# Reading a nanobody's interface with an oyster phosphatase

The target is a protein-tyrosine-phosphatase from Ostreidae, or possibly one domain of it: MTWLTRRQCENYQRMDVDEILPGVFISGCSPAADKEILQRLQITHIVNMASLFGNKFPENFSYLKIEIEDSEDEEIKKHFYGVFKFVENTLTLGGRVLIHCNAGVSRAGTMVTAYVMKSKGMNLKDALKFVRSRRKNNPVTPNDGFLRELKKFERQLISVKVIK

The starting binder is a nanobody (VHH): QVQLQESGGGLVQPGGSLRLSCAASGFTDSNSLLSWVRQAPGEGREWVSTIRSSSGTTYYADSVEGRFTIARDNVKNTLYLLMDSLKSDDTAVYYCARGDPYENYDYDVYWGQGTQVTVSS

This is the structural model for those sequences.
């Protein structure tokens, strides 16, 4: 079993966490390994998209683990609606959710962008701009495969009239 | 099958107090969030308070903090909402709700049928 260690997470800034929408946060793995930061932000739920990074505080937070690599071959779109349900249920229960991966730019960035597209009815271009405006020091940068998946998702949202 | 049953609602004067109860059955409790959510006539649902069953950590909406207390009796498997200093704006149907966040894509929120709280002179 191979895990991202605490040392690997300590290579990222502890305050590398941003609120993108009310109650919806994005980060790299360092804030996700810091119970005090998570509690100060009143996080209740965590979407862990770092496949080799364990769920650090299972008695304090509710986890959804997404086993996915930051690779162009990964089918990240198949996870979108499961994560959306987890996020929506969290917010309904008065919770606050953190979506993280290793650096908080590709896997988590793609997921948060997709959620903004669906929940706010934004096309991909505008959703990326919106998320980047909220994530100042570590801009969301999906890998090329994830960008293709986001474009497929955009077409789906247009077909059901979520996006104009 | 999880079932949630609220009780303890009623008519009370401004400044009064009530204790709501939510009896739970049919679930295996671990790291669930237990919440109170209210809905006033003609309004959307408004989150009120939450307790994490494993840690006992509590959370409150700004509108009720300092006046309401959420508590859980682990022996009776019962969730409480102690409401003090009630105002007319607190008039609503109060629901308890439970999330099962460890489930994969089968994550569900369970709701009770609600109990009416009316605050009027």

The site combines a helical face of the target, running from K78 to L93, with the strands and loops around T44, H45 and P58 through I66. The nanobody lays CDR3 across the helical face, while CDR1, CDR2 and some framework residues meet its end and the neighboring strands and loops. Numbering is sequential along each chain and follows no antibody scheme.

All structures here are computer models, and all binding outcomes are predictions rather than measurements. Each variant is compared with the baseline, the best design up to that point.

## CDR3 on the helical face

If you make Y107N in the binder's CDR3, predicted binding goes down. The tyrosine rests against target F86 and N89, and its backbone hydrogen-bonds to target K85. With asparagine, the model finds no reliable binding arrangement. The backbone atoms are still available, so the likely loss is the ring's broad surface.

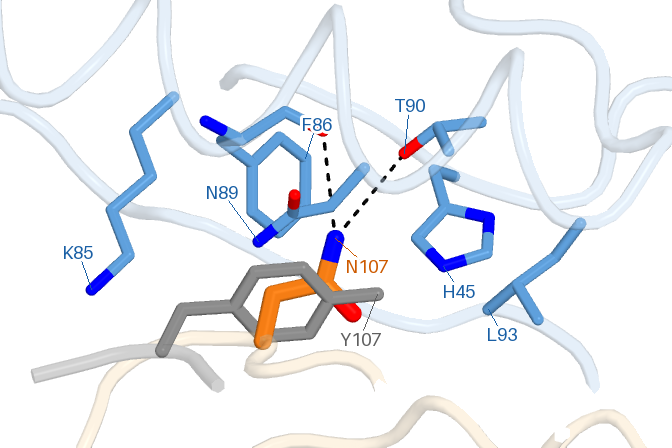
Y107N beside target K85, F86 and N89, with the old side chain in gray, the new one in orange and target residues in blue. Throughout, dashed lines are the polar contacts of just the one model drawn; the text counts only contacts that most of the models share.

When Y107L is applied instead, binding should stay about the same. Leucine keeps the backbone bond to target K85, adds one to N89, and leans on K85 in place of F86 and N89. Elsewhere, binder D106 gains a hydrogen bond to target H45, while binder W47 and Y105 lose their contacts with target L93 and I66, respectively. A sizable nonpolar side chain seems a fair substitute, but with no net gain the baseline keeps Y107.

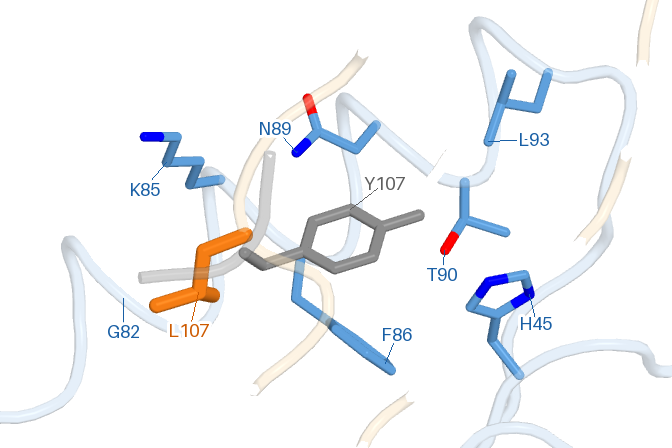
Y107L among target H45, K85, F86 and N89.

The V109H variant's predicted engagement with the target fades sharply. This CDR3 valine nestles against target N89 and L93, and the histidine version cannot be placed with confidence. A larger, more polar ring is probably a poor fit where a compact hydrocarbon meets the helix.

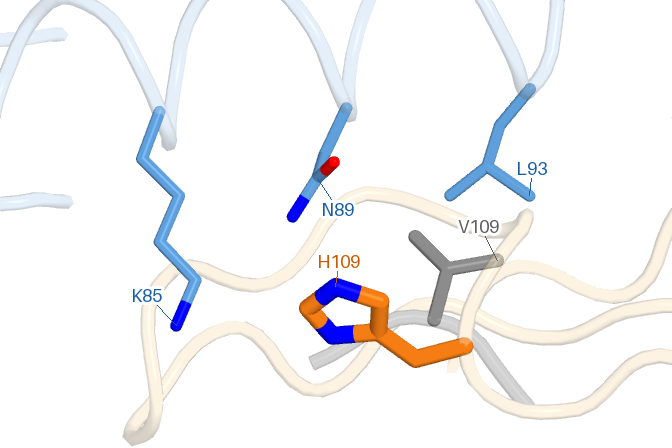
V109H laid onto the baseline's pose, near target K85, N89 and L93.

## CDR1 and CDR3 around the strands and helix

The L33T variant, in CDR1, is predicted to underperform the baseline by a wide margin. The leucine lies against target T44 and H45, whereas threonine yields no convincing complex. Being shorter and partly polar, it may fail to cover that patch.

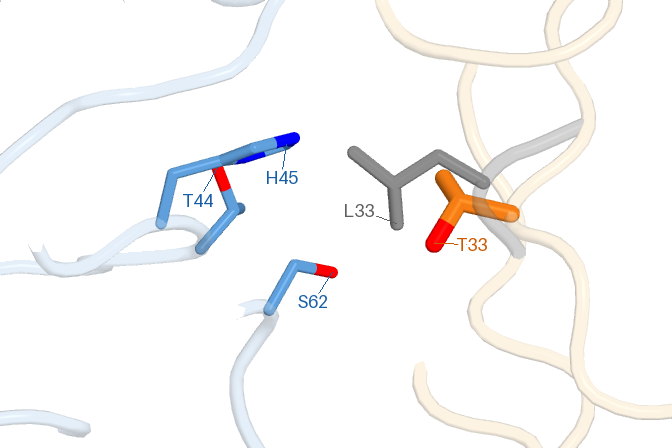
L33T superimposed on the baseline's pose, with target T44, H45 and S62.

Make Y102L in CDR3, and computed binding stays about where it is. Neither tyrosine nor leucine holds a steady contact with the target here, which fits the indifferent result. A residue can belong to a binding loop without taking much part in the interface. The mutation is not carried forward.

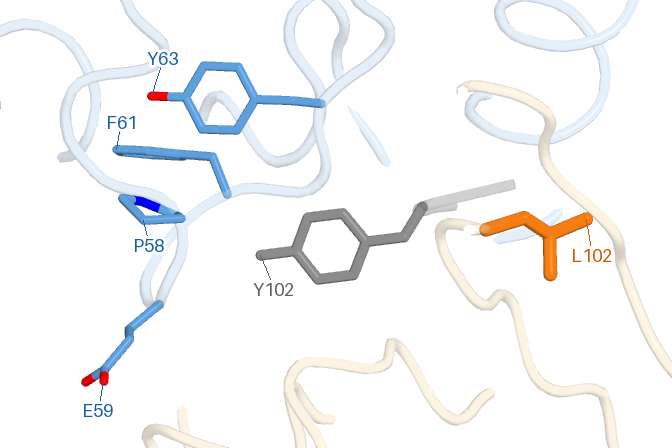
Y102L with target P58, E59, F61 and Y63.

With L33E applied in CDR1, binding is expected to weaken greatly. Leucine's fit against target T44 and H45 gives way to an uncertain pose. Glutamate has the length that threonine lacks, but covering this patch would probably mean stripping water from a charged group, which is costly.

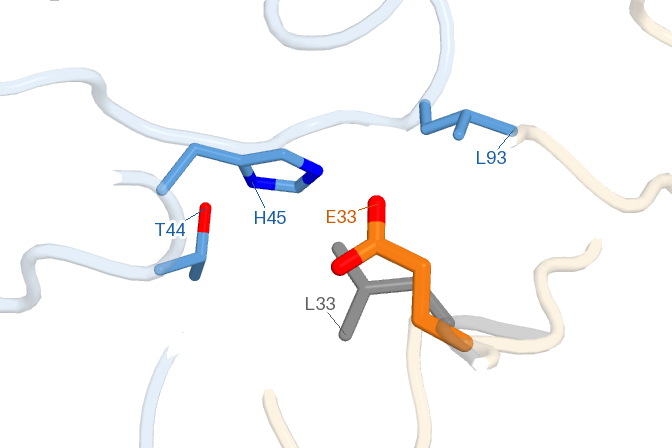
L33E laid onto the baseline's pose, beside target T44, H45 and L93.

In CDR3, the Y107E variant's modeled engagement drops steeply. The ring that covers target F86 and N89 is gone, and no dependable arrangement emerges. Target K85 might look like a partner for glutamate, but a nearby positive charge apparently cannot make up for putting an acid beside a phenylalanine.

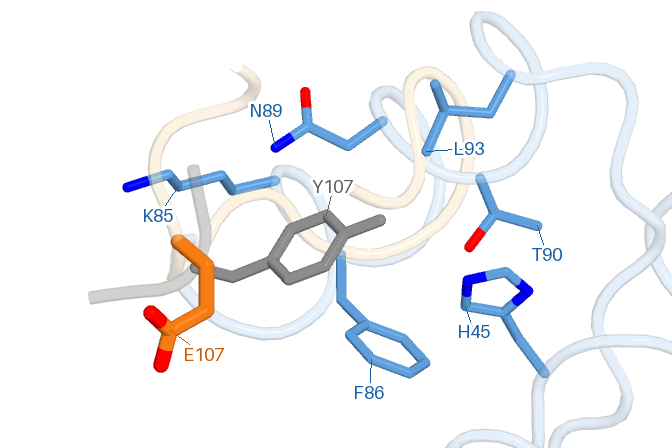
Y107E overlaid on the baseline's pose, among target K85, F86 and N89.

The L33Q variant's predicted binding falls far below the baseline's. Glutamine is an uncharged counterpart of glutamate, yet it too leaves the model unsure how the binder sits. Charge alone therefore cannot explain this CDR1 position. Taken together, threonine, glutamate and glutamine suggest that target T44 and H45 are best covered by something nonpolar.

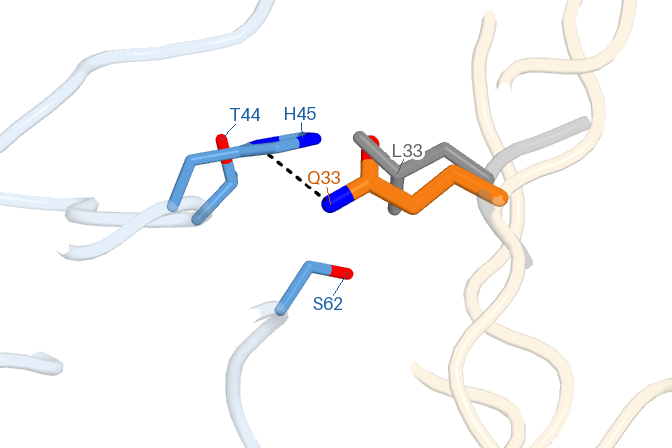
L33Q next to target T44, H45 and S62.

If you make S35M in CDR1, predicted binding goes down a long way. The small serine sits against target L93 and hydrogen-bonds to its backbone. Methionine gives no trustworthy pose. It lacks the hydroxyl and needs much more room, and either could be to blame, even though a hydrophobic side chain sounds like a good neighbor for leucine.

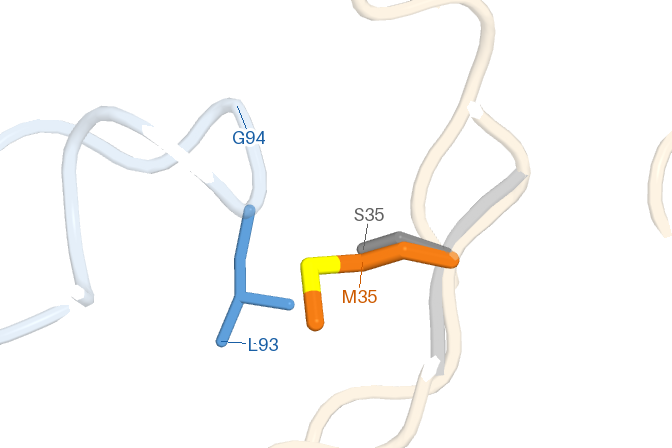
S35M laid onto the baseline's pose, by target L93 and G94.

When Y107Q is applied in CDR3, the modeled interaction weakens severely. The tyrosine's packing against target F86 and N89 has no clear replacement, since the variant's placement is uncertain. Asparagine, glutamate and glutamine all lose ground where leucine holds level, which points to nonpolar surface as the useful property.

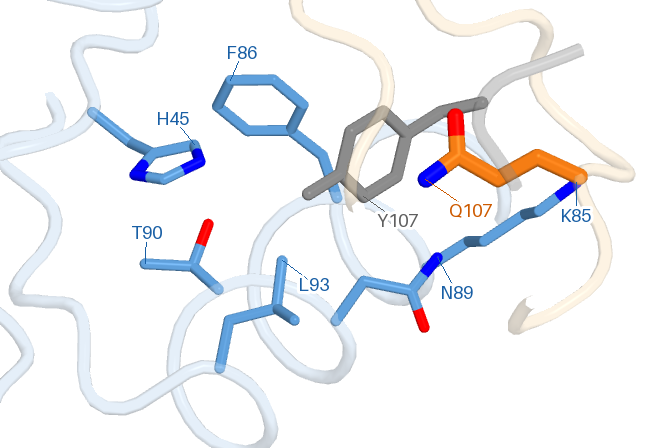
Y107Q superimposed on the baseline's pose, with target K85, F86 and N89.

## CDR1 and CDR2 at the target's P58–F61 loop

The N31S variant's engagement with the target is predicted to fade. In CDR1, the asparagine hydrogen-bonds to the backbone of target P58 and F61, while its own backbone bonds to target S62. The serine variant has no well-defined pose. Serine can form hydrogen bonds too, but it is probably too short to span the loop as the amide does.

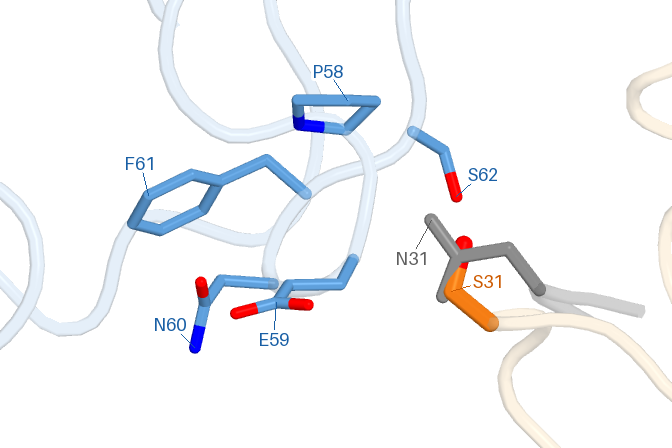
N31S alongside target P58, F61 and S62.

The R52Q variant, in CDR2, is predicted to outperform the baseline by a wide margin. Arginine hydrogen-bonds to the backbone of target T44 and N60, bonds to S62, and lies against N60 and F61. Glutamine retains only the bond to the N60 backbone, and binder Y59 also loses its contact with target T44.

These losses do not explain the gain. One possibility is that a bulky, charged arginine is costly to accommodate here, and a smaller, neutral amide lets the rest of the interface settle. R52Q joins the baseline.

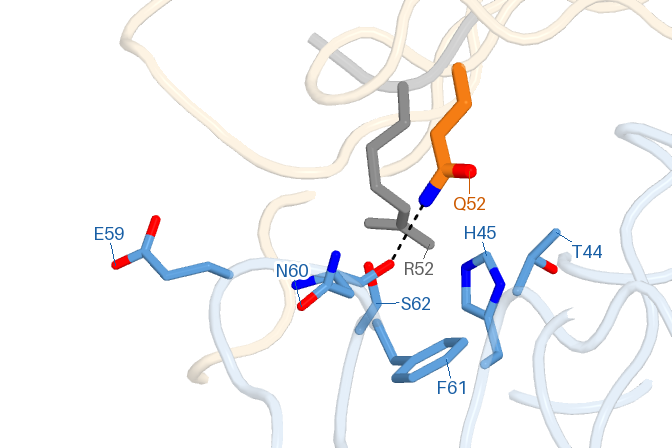
R52Q among target T44, N60, F61 and S62.

## CDR3 near target H45 and K85

If you make Y107G in this new baseline, predicted binding goes down. The tyrosine now hydrogen-bonds to target H45 and rests against H45, F86 and N89, with its backbone bonded to N89. Glycine preserves only that backbone bond. This supports the idea that the side chain itself matters, although glycine may also make CDR3 floppier.

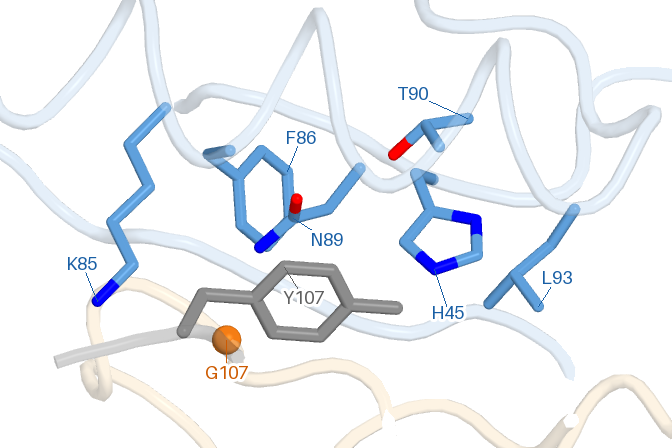
Y107G with target H45, F86 and N89.

When D108E is applied next door, binding should persist essentially unchanged. Aspartate and glutamate each form a salt bridge with target K85, whose long, flexible side chain can presumably adjust to the extra methylene group. The baseline keeps D108.

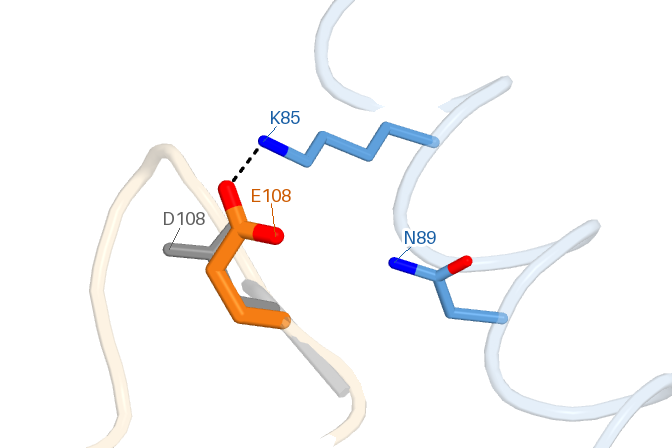
D108E beside target K85 and N89.

The G99D variant's computed engagement declines. This glycine, early in CDR3, only grazes target L93. Aspartate makes fuller contact with L93 and hydrogen-bonds to target H45, but binder Y107 loses its backbone bond to target N89. That disturbance, perhaps along with the cost of partly burying a charge, seems to outweigh the new contacts.

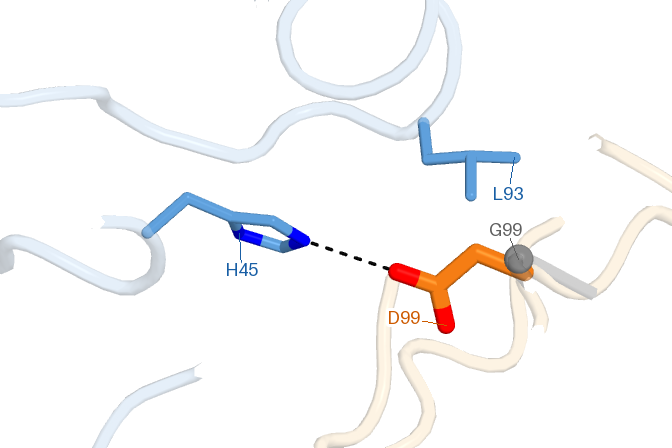
G99D near target H45 and L93.

## The CDR bases near target L93 and G94

The Y59T variant's predicted binding outperforms the baseline. At the end of CDR2, the baseline's tyrosine leans on target Q42, while threonine only brushes Q42 and G94. The contacts offer no clear reason for the improvement, though shedding a bulky ring may let neighboring residues sit more comfortably. Y59T is carried forward alongside R52Q.

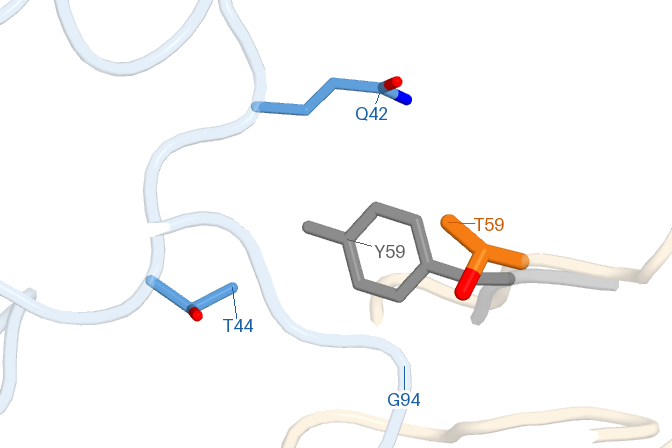
Y59T with target Q42, T44 and G94.

If you make A97V at the base of CDR3, predicted binding goes down. Alanine scarcely reaches target L93. Valine presses against it, but binder framework residue W47 loses its hydrogen bond to the L93 backbone. As with G99D, added bulk beside L93 appears to buy a local contact at the expense of another, so A97 stays.

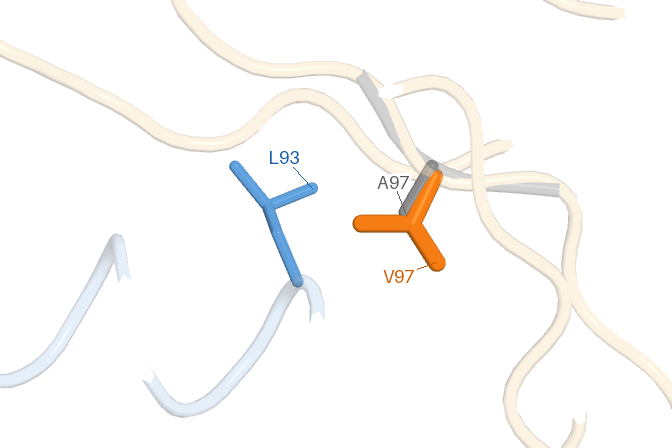
A97V next to target L93.

## The interface as a whole

The best design in the series carries R52Q and Y59T: QVQLQESGGGLVQPGGSLRLSCAASGFTDSNSLLSWVRQAPGEGREWVSTIQSSSGTTTYADSVEGRFTIARDNVKNTLYLLMDSLKSDDTAVYYCARGDPYENYDYDVYWGQGTQVTVSS

Its predicted binding is far better than the starting design's, and confidence in its modeled interface is moderate.

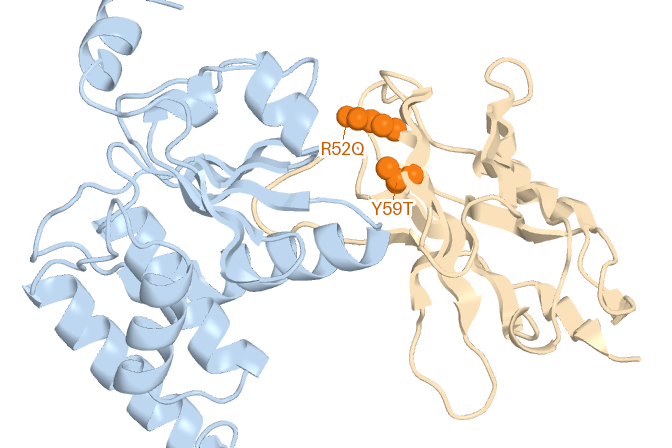
The whole final complex, with the target in pale blue, the binder in pale orange and the side chains of binder Q52 and T59 as orange spheres.

The predictions favor a binder that brings nonpolar surface to the patch formed by target T44, H45, F86, N89 and L93. On the binder, that means leucine at 33, tyrosine or leucine at 107, and a compact valine at 109. Around this core, they favor hydrogen bonds to the target's backbone from side chains of modest size: asparagine at 31, serine at 35, and glutamine in preference to arginine at 52. Threonine is preferred to tyrosine at 59.

Either acid at binder position 108 pairs with target K85, and position 102 accepts tyrosine or leucine. Binder W47, T50, Y105, D106 and W111 also contact the target in the final model, though no variant tests them.

The changes to avoid, by these predictions, are polar or charged replacements in the nonpolar core, removal of the side chain at 107, and extra bulk at binder positions 35, 97 and 99, where target L93 seems to leave little room. Added contacts alone are a poor guide on this surface, since both favored mutations make a side chain smaller and its direct contact lighter.